# Substitutions in a nanobody against an ABM domain protein

The starting nanobody is modelled across helices and a strand of its target, an ABM domain-containing protein from Chloroflexota. Its CDR1 and CDR2 loops meet the helices, while CDR3 also reaches the strand. All structures and binding outcomes here are computed predictions, not measurements.

Target: MIAVIVKFQVKDEVKKQLANVDVARKHIQKVVEGCRNIPGLREKFFIMDPETYAQGAMLIWESREQFEEYMKSEEYQETVLDICEGDPSVEVYVHTANLIDGVLI

Starting binder: QVQLVESGGGLVQAGGSLRLSCAASGSIRNVIAMGWYRQAPGKQRELVATIYAGGRTKYADSVKGRFTISRDNAKNTVYLQMNSLKPEDTAVYYCRHLIFQRDRLYPYWGQGTQVTVSS

Backbone model:
């Protein structure tokens, strides 16, 4: 399994929209719904910088190949590339262990 | 390493057409986006057109309806068809690919090709 960190700045018009709490909540709900059926996605932790509205996630994937196919998908284009100012940052690591509520998995 | 080579630039009269090509060479597996940027003298480099891996395209407002981006994945080549050219389209045009390799996203740039549109 692999761990992936994705981070990106969003376009100014997107920043203005996401400053509205109700709009931001609906946006997150739509993105979560899009992630439910992505092959090989095990876990996704959505993160955001509250000062800059920079978006990101920490992801756990079954395989490198499944993550590579995801980056070519319409889902990645719509939720990252379309709203991104400049290029996203992507970093891939080997996922070694999970500790959840003091239990090693 | 990935190398990008542009071709098809030149001098053309206003109202004319040119077709730019950008061939990518090297070990290329995970191309996320391909595109064209341009830079006129004294101006910042600006996006002209992008085609994403999934096939979706984007254009700058200044070129919509006149320019068409396309690709040939078998040849790792991206094209820009430029119609109804205007003097303000005069710039160096750069090919750009966004590629995932070595666990990171990297932009690769061509050296550029000059397009000059005379009135």

Numbering is sequential along each chain. Every substitution is in the binder, and each mutant is compared with the parent, the best design so far.

## L to V at position 98

L98 rests against the target's D87. What is the predicted verdict on V?

Detrimental. V98 only grazes D87, probably because it is shorter.

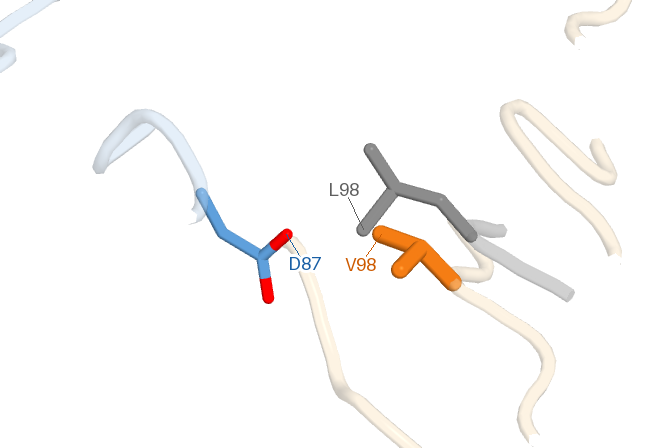
L to V at position 98 beside D87, with the old side chain gray, the new one orange and target residues blue. These views use one predicted model apiece and draw its polar contacts as dashes; the discussion ignores those that don't recur across predictions.

## F to M at position 100

F100 contacts the target's F67, E68, M71, V90 and V92. How does predicted binding shift with M?

It hardly shifts. M100 retains F67, M71 and V90, suggesting that a flexible hydrophobic chain can replace the ring.

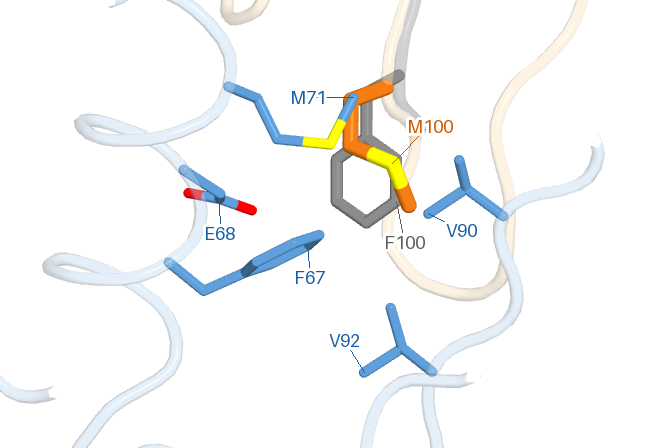
F to M at position 100, with the target's F67, E68, M71, V90 and V92.

## G to R at position 54, L to F at position 105

G54 skims the target's K72 and Q77, while L105 sits on P88 and V90. Is this mutant predicted to improve on the parent?

No, it is a large step backward. R54 forms a salt bridge with the target's E69 and F105 adds M71 and Y76, but the binder's F100 loses V92. Added bulk may disturb the fit, though neither substitution is isolated.

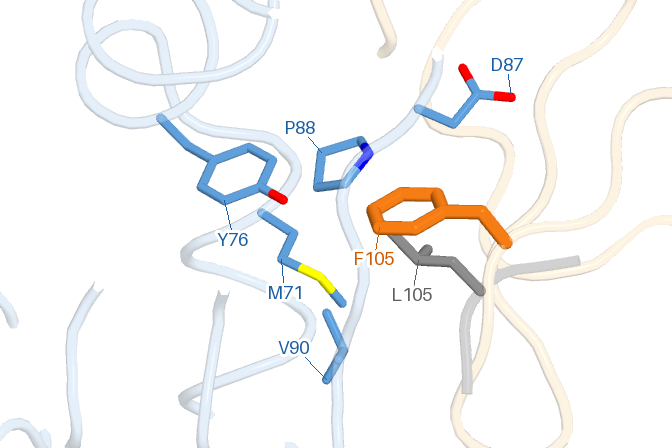
L to F at position 105, with the target's M71, Y76, P88 and V90.

## V to R at position 31

V31 has no consistent target contact. What is the computed verdict on R?

Neutral. R31 finds no partner either, which probably explains the tolerance.

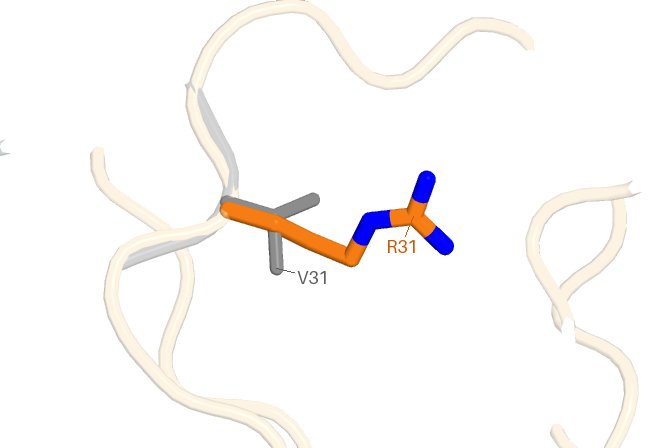
V to R at position 31, with no target residue near enough to draw.

## G to N at position 54, K to Y at position 58

G54 skims the target, while K58 pairs with its D82 near the like-charged K11. Does predicted binding move?

It stays about level. N54 hydrogen-bonds to the target's E74 and Y58 loses contact, so gain and loss may cancel.

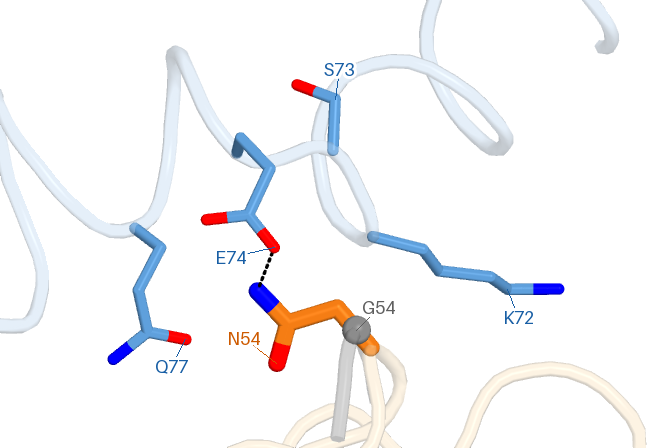
G to N at position 54, with the target's K72, S73, E74 and Q77.

## A to T at position 33

A33 has no consistent target contact. Is T expected to beat the parent?

Yes, and this mutant becomes the parent. T33 and the binder's I32 both gain contact with the target's L81, and the binder's Y52 hydrogen-bonds to D82. The slightly larger side chain probably fills space beside the leucine.

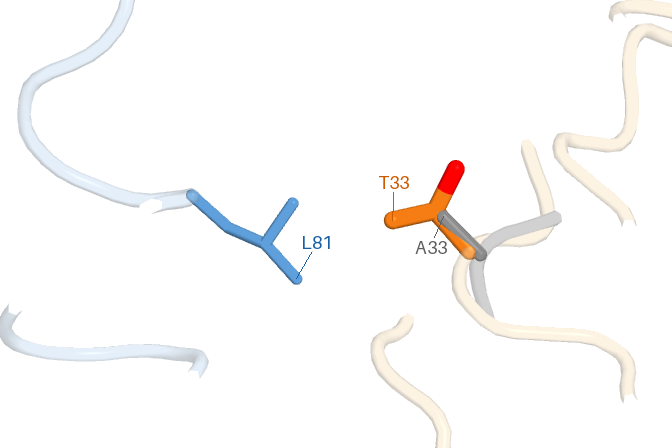
A to T at position 33, with the target's L81.

## N to Y at position 30

N30 hydrogen-bonds to the target's E68 and K72. What is the predicted verdict on Y?

Strongly detrimental. Y30 keeps E68 but loses K72. An amide both donates and accepts hydrogen bonds, and the long ring probably cannot reproduce its geometry.

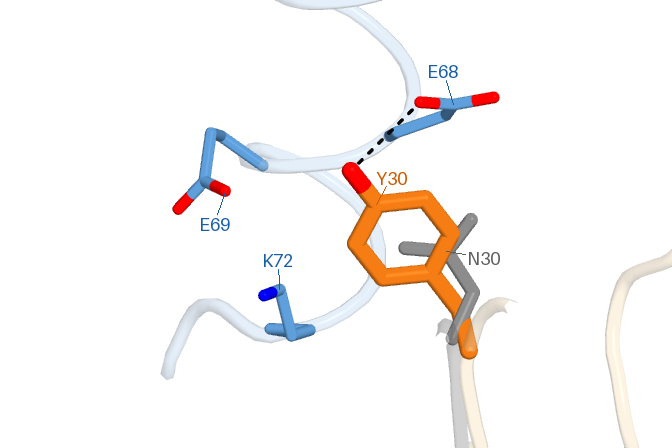
N to Y at position 30, with the target's E68, E69 and K72.

## F to Q at position 100

F100 covers the target's F67, E68, M71, V90 and V92. How does modelled binding shift with Q?

Sharply downward. Q100 retains only E68 and M71, and the binder's N30 loses its hydrogen bonds. Since the similarly sized M is tolerated, polarity is the likely problem.

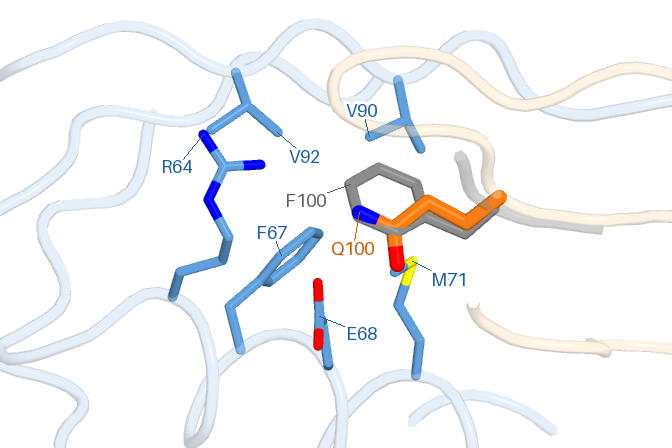
F to Q at position 100, with the target's R64, F67, E68, M71, V90 and V92.

## R to N at position 102

R102 has no stable target partner. Is N a predicted improvement?

No, it is roughly equal. N102 also lacks a partner, so this side chain seems to contribute little.

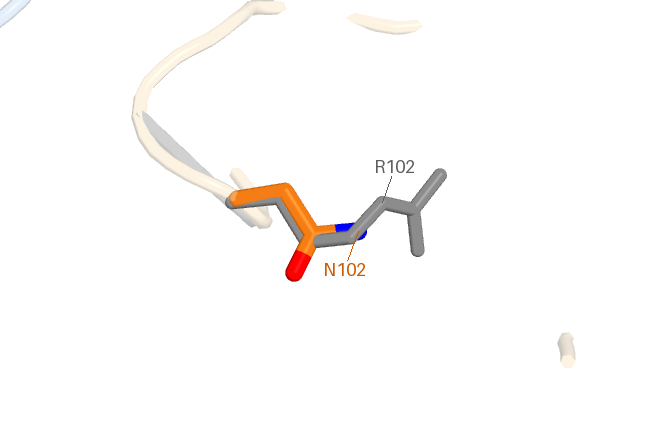
R to N at position 102, with no target residue near enough to draw.

## R to I at position 104, L to Y at position 105

R104 lies against the target's E91, and L105 against P88 and V90. What is the computed verdict on this pair?

Strongly detrimental. I104 leaves E91, while Y105 adds the target's M71 and a hydrogen bond to Y76. The binder's F100 loses V92, as does D103 its backbone hydrogen bond to that residue, suggesting that CDR3 is displaced.

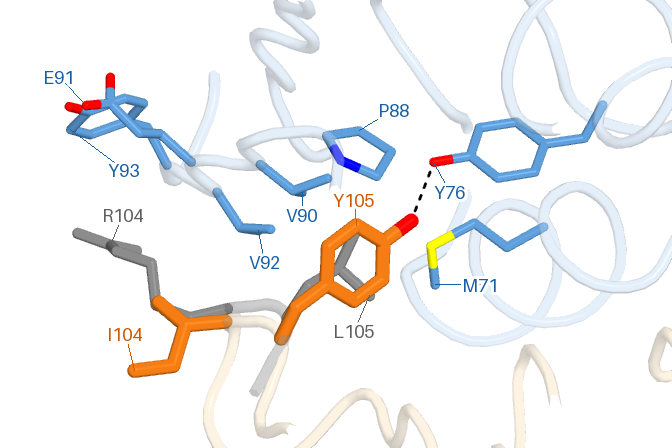
R to I at position 104 and L to Y at position 105, with the target's M71, Y76, P88, V90, E91 and V92.

## R to K at position 104, L to Y at position 105

The same residues, resting on the target's E91, P88 and V90, change with the positive charge preserved. How does predicted binding shift?

Steeply downward. K104 has no lasting contact, Y105 again reaches the target's Y76, and the same V92 contacts vanish. A ring at 105 is the common suspect, although it is never tested alone.

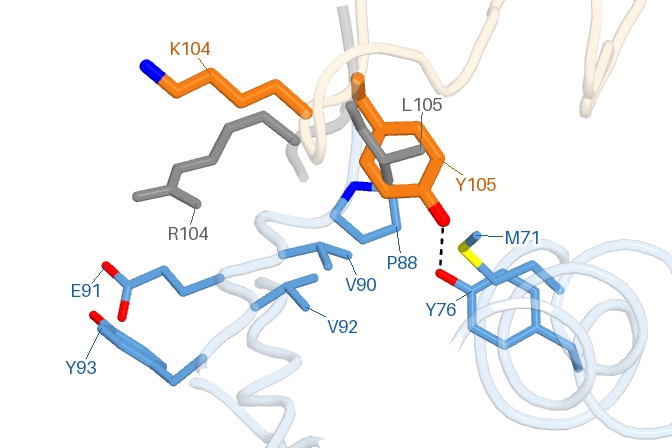
R to K at position 104 and L to Y at position 105, with the target's M71, Y76, P88, V90, E91 and V92.

## G to A at position 54, K to N at position 58

In the current parent, G54 just brushes the target's K72, and K58 its D82. Is this mutant a predicted improvement?

Yes, and both substitutions carry forward. A54 nestles against the target's E74 and Q77, while N58 has no steady partner. The binder's Y52 switches its hydrogen bond from D82 to L81's backbone, and R56 gains a backbone bond with Q77. CDR2 may sit more snugly, but the credit cannot be divided.

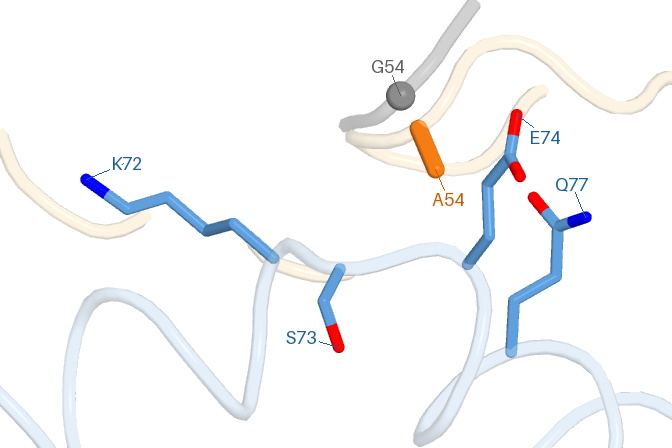
G to A at position 54, with the target's K72, S73, E74 and Q77.

## I to M at position 32

I32 touches the target's M71 and L81. What is the modelled verdict on M?

Strongly detrimental. M32 keeps M71 but trades L81 for K72. Both side chains are hydrophobic, so branched shape probably matters.

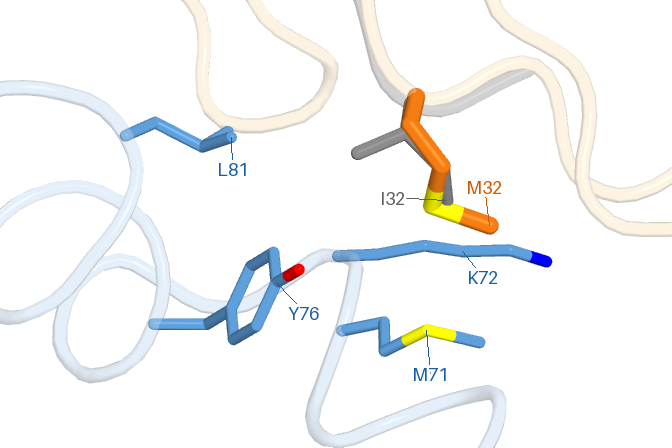
I to M at position 32, with the target's M71, K72, Y76 and L81.

## R to Y at position 96

R96 forms a salt bridge with the target's D87. Does Y shift predicted binding?

Not appreciably. Y96 hydrogen-bonds to D87, so a neutral donor apparently suffices.

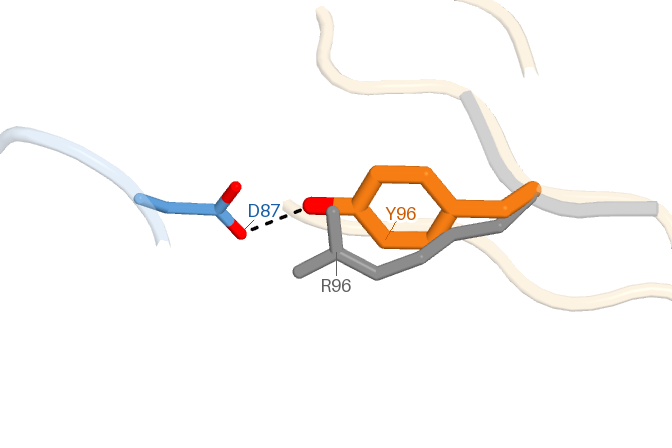
R to Y at position 96, with the target's D87.

## Y to R at position 52, R to W at position 96

Y52 lies on the target's Q77, L81 and D82, while R96 pairs with D87. Is this mutant expected to surpass the parent?

No, it falls far behind. No reliable binding pose emerges, so contacts cannot explain the loss or assign it to either substitution.

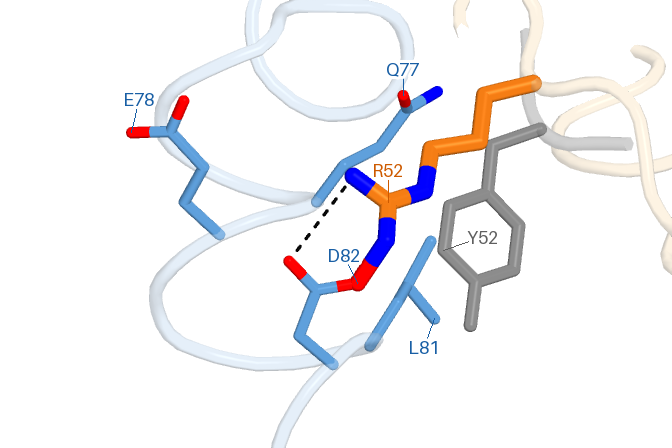
Y to R at position 52, with the target's Q77, E78, L81 and D82.

## N to H at position 30

N30 touches the target's E68 and hydrogen-bonds to K72. What is the predicted verdict on H?

Detrimental. Like Y, H30 bonds to E68 and misses K72, suggesting that the lysine contact matters.

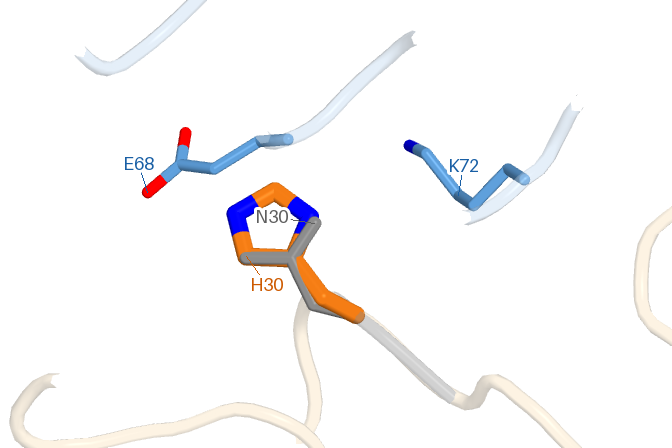
N to H at position 30, with the target's E68 and K72.

## L to K at position 105

L105 rests on the target's P88 and V90. Where does K take computed binding?

Far downward. The pose becomes too uncertain to read contacts, but burying a charge against these nonpolar residues is plausibly costly.

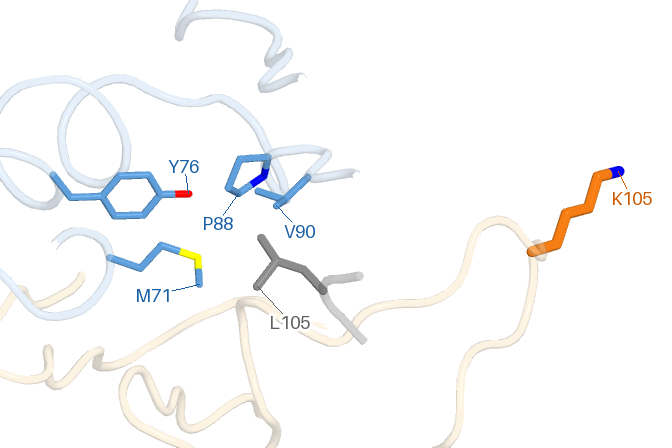
L to K at position 105, overlaid on the parent's pose, with the target's M71, Y76, P88 and V90.

## D to G at position 103

D103 forms a salt bridge with the target's R64 and meets V92 through packing and a backbone hydrogen bond. Is G a predicted improvement?

Yes, and this mutant becomes the parent. G103 sacrifices the salt bridge but keeps the backbone bond, and the binder's F100 now reaches R64. Glycine may ease the loop's turn or free room for that contact.

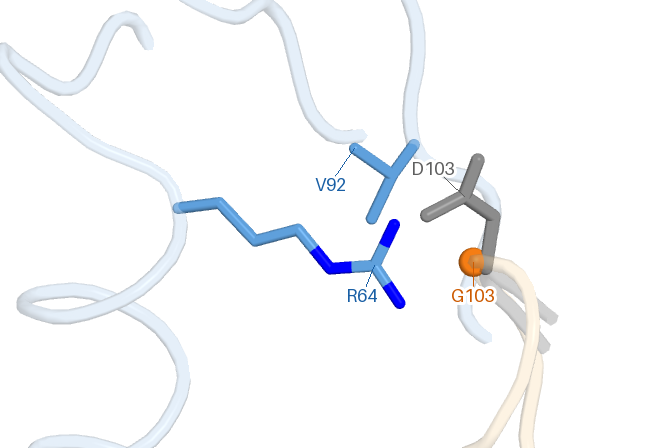
D to G at position 103, with the target's R64 and V92.

## N to S at position 30

N30 hydrogen-bonds to the target's E68 and K72. What is the computed verdict on S?

Detrimental. S30 holds only E68 and is probably too short to span both.

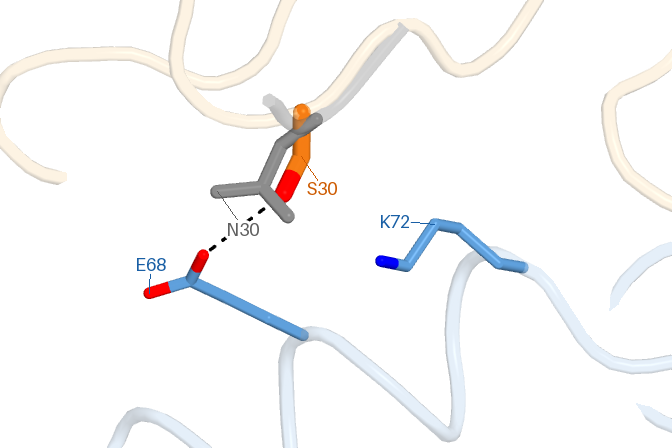
N to S at position 30, with the target's E68 and K72.

## The final design and what the target wants

The best design carries A to T at position 33, G to A at position 54, K to N at position 58 and D to G at position 103. It is predicted to bind far better than the start, with a confidently modelled interface.

Final binder: QVQLVESGGGLVQAGGSLRLSCAASGSIRNVITMGWYRQAPGKQRELVATIYAAGRTNYADSVKGRFTISRDNAKNTVYLQMNSLKPEDTAVYYCRHLIFQRGRLYPYWGQGTQVTVSS

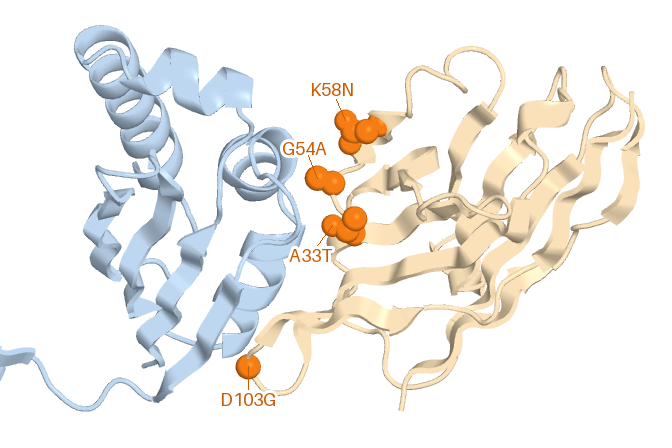
The final complex, with the target pale blue, the binder pale orange and substituted side chains as orange spheres.

The predictions favor hydrophobic side chains of fitting shape: F or M at binder position 100 over the target's F67, M71 and V90, L at 105 on P88 and V90, and I at 32 with T at 33 around L81. The best design also keeps Y52 against L81, beside a small A54.

At the target's charged residues, they favor N at 30 to bridge E68 and K72, and a donor such as R or Y at 96 with L at 98 for D87. G at 103 preserves the backbone bond to V92 without a salt bridge. Binder positions 31 and 102 tolerate the changes tried.

The predictions argue against Q at 100, K and probably rings at 105, M at 32, V at 98, and replacements at 30 that give up the target's K72.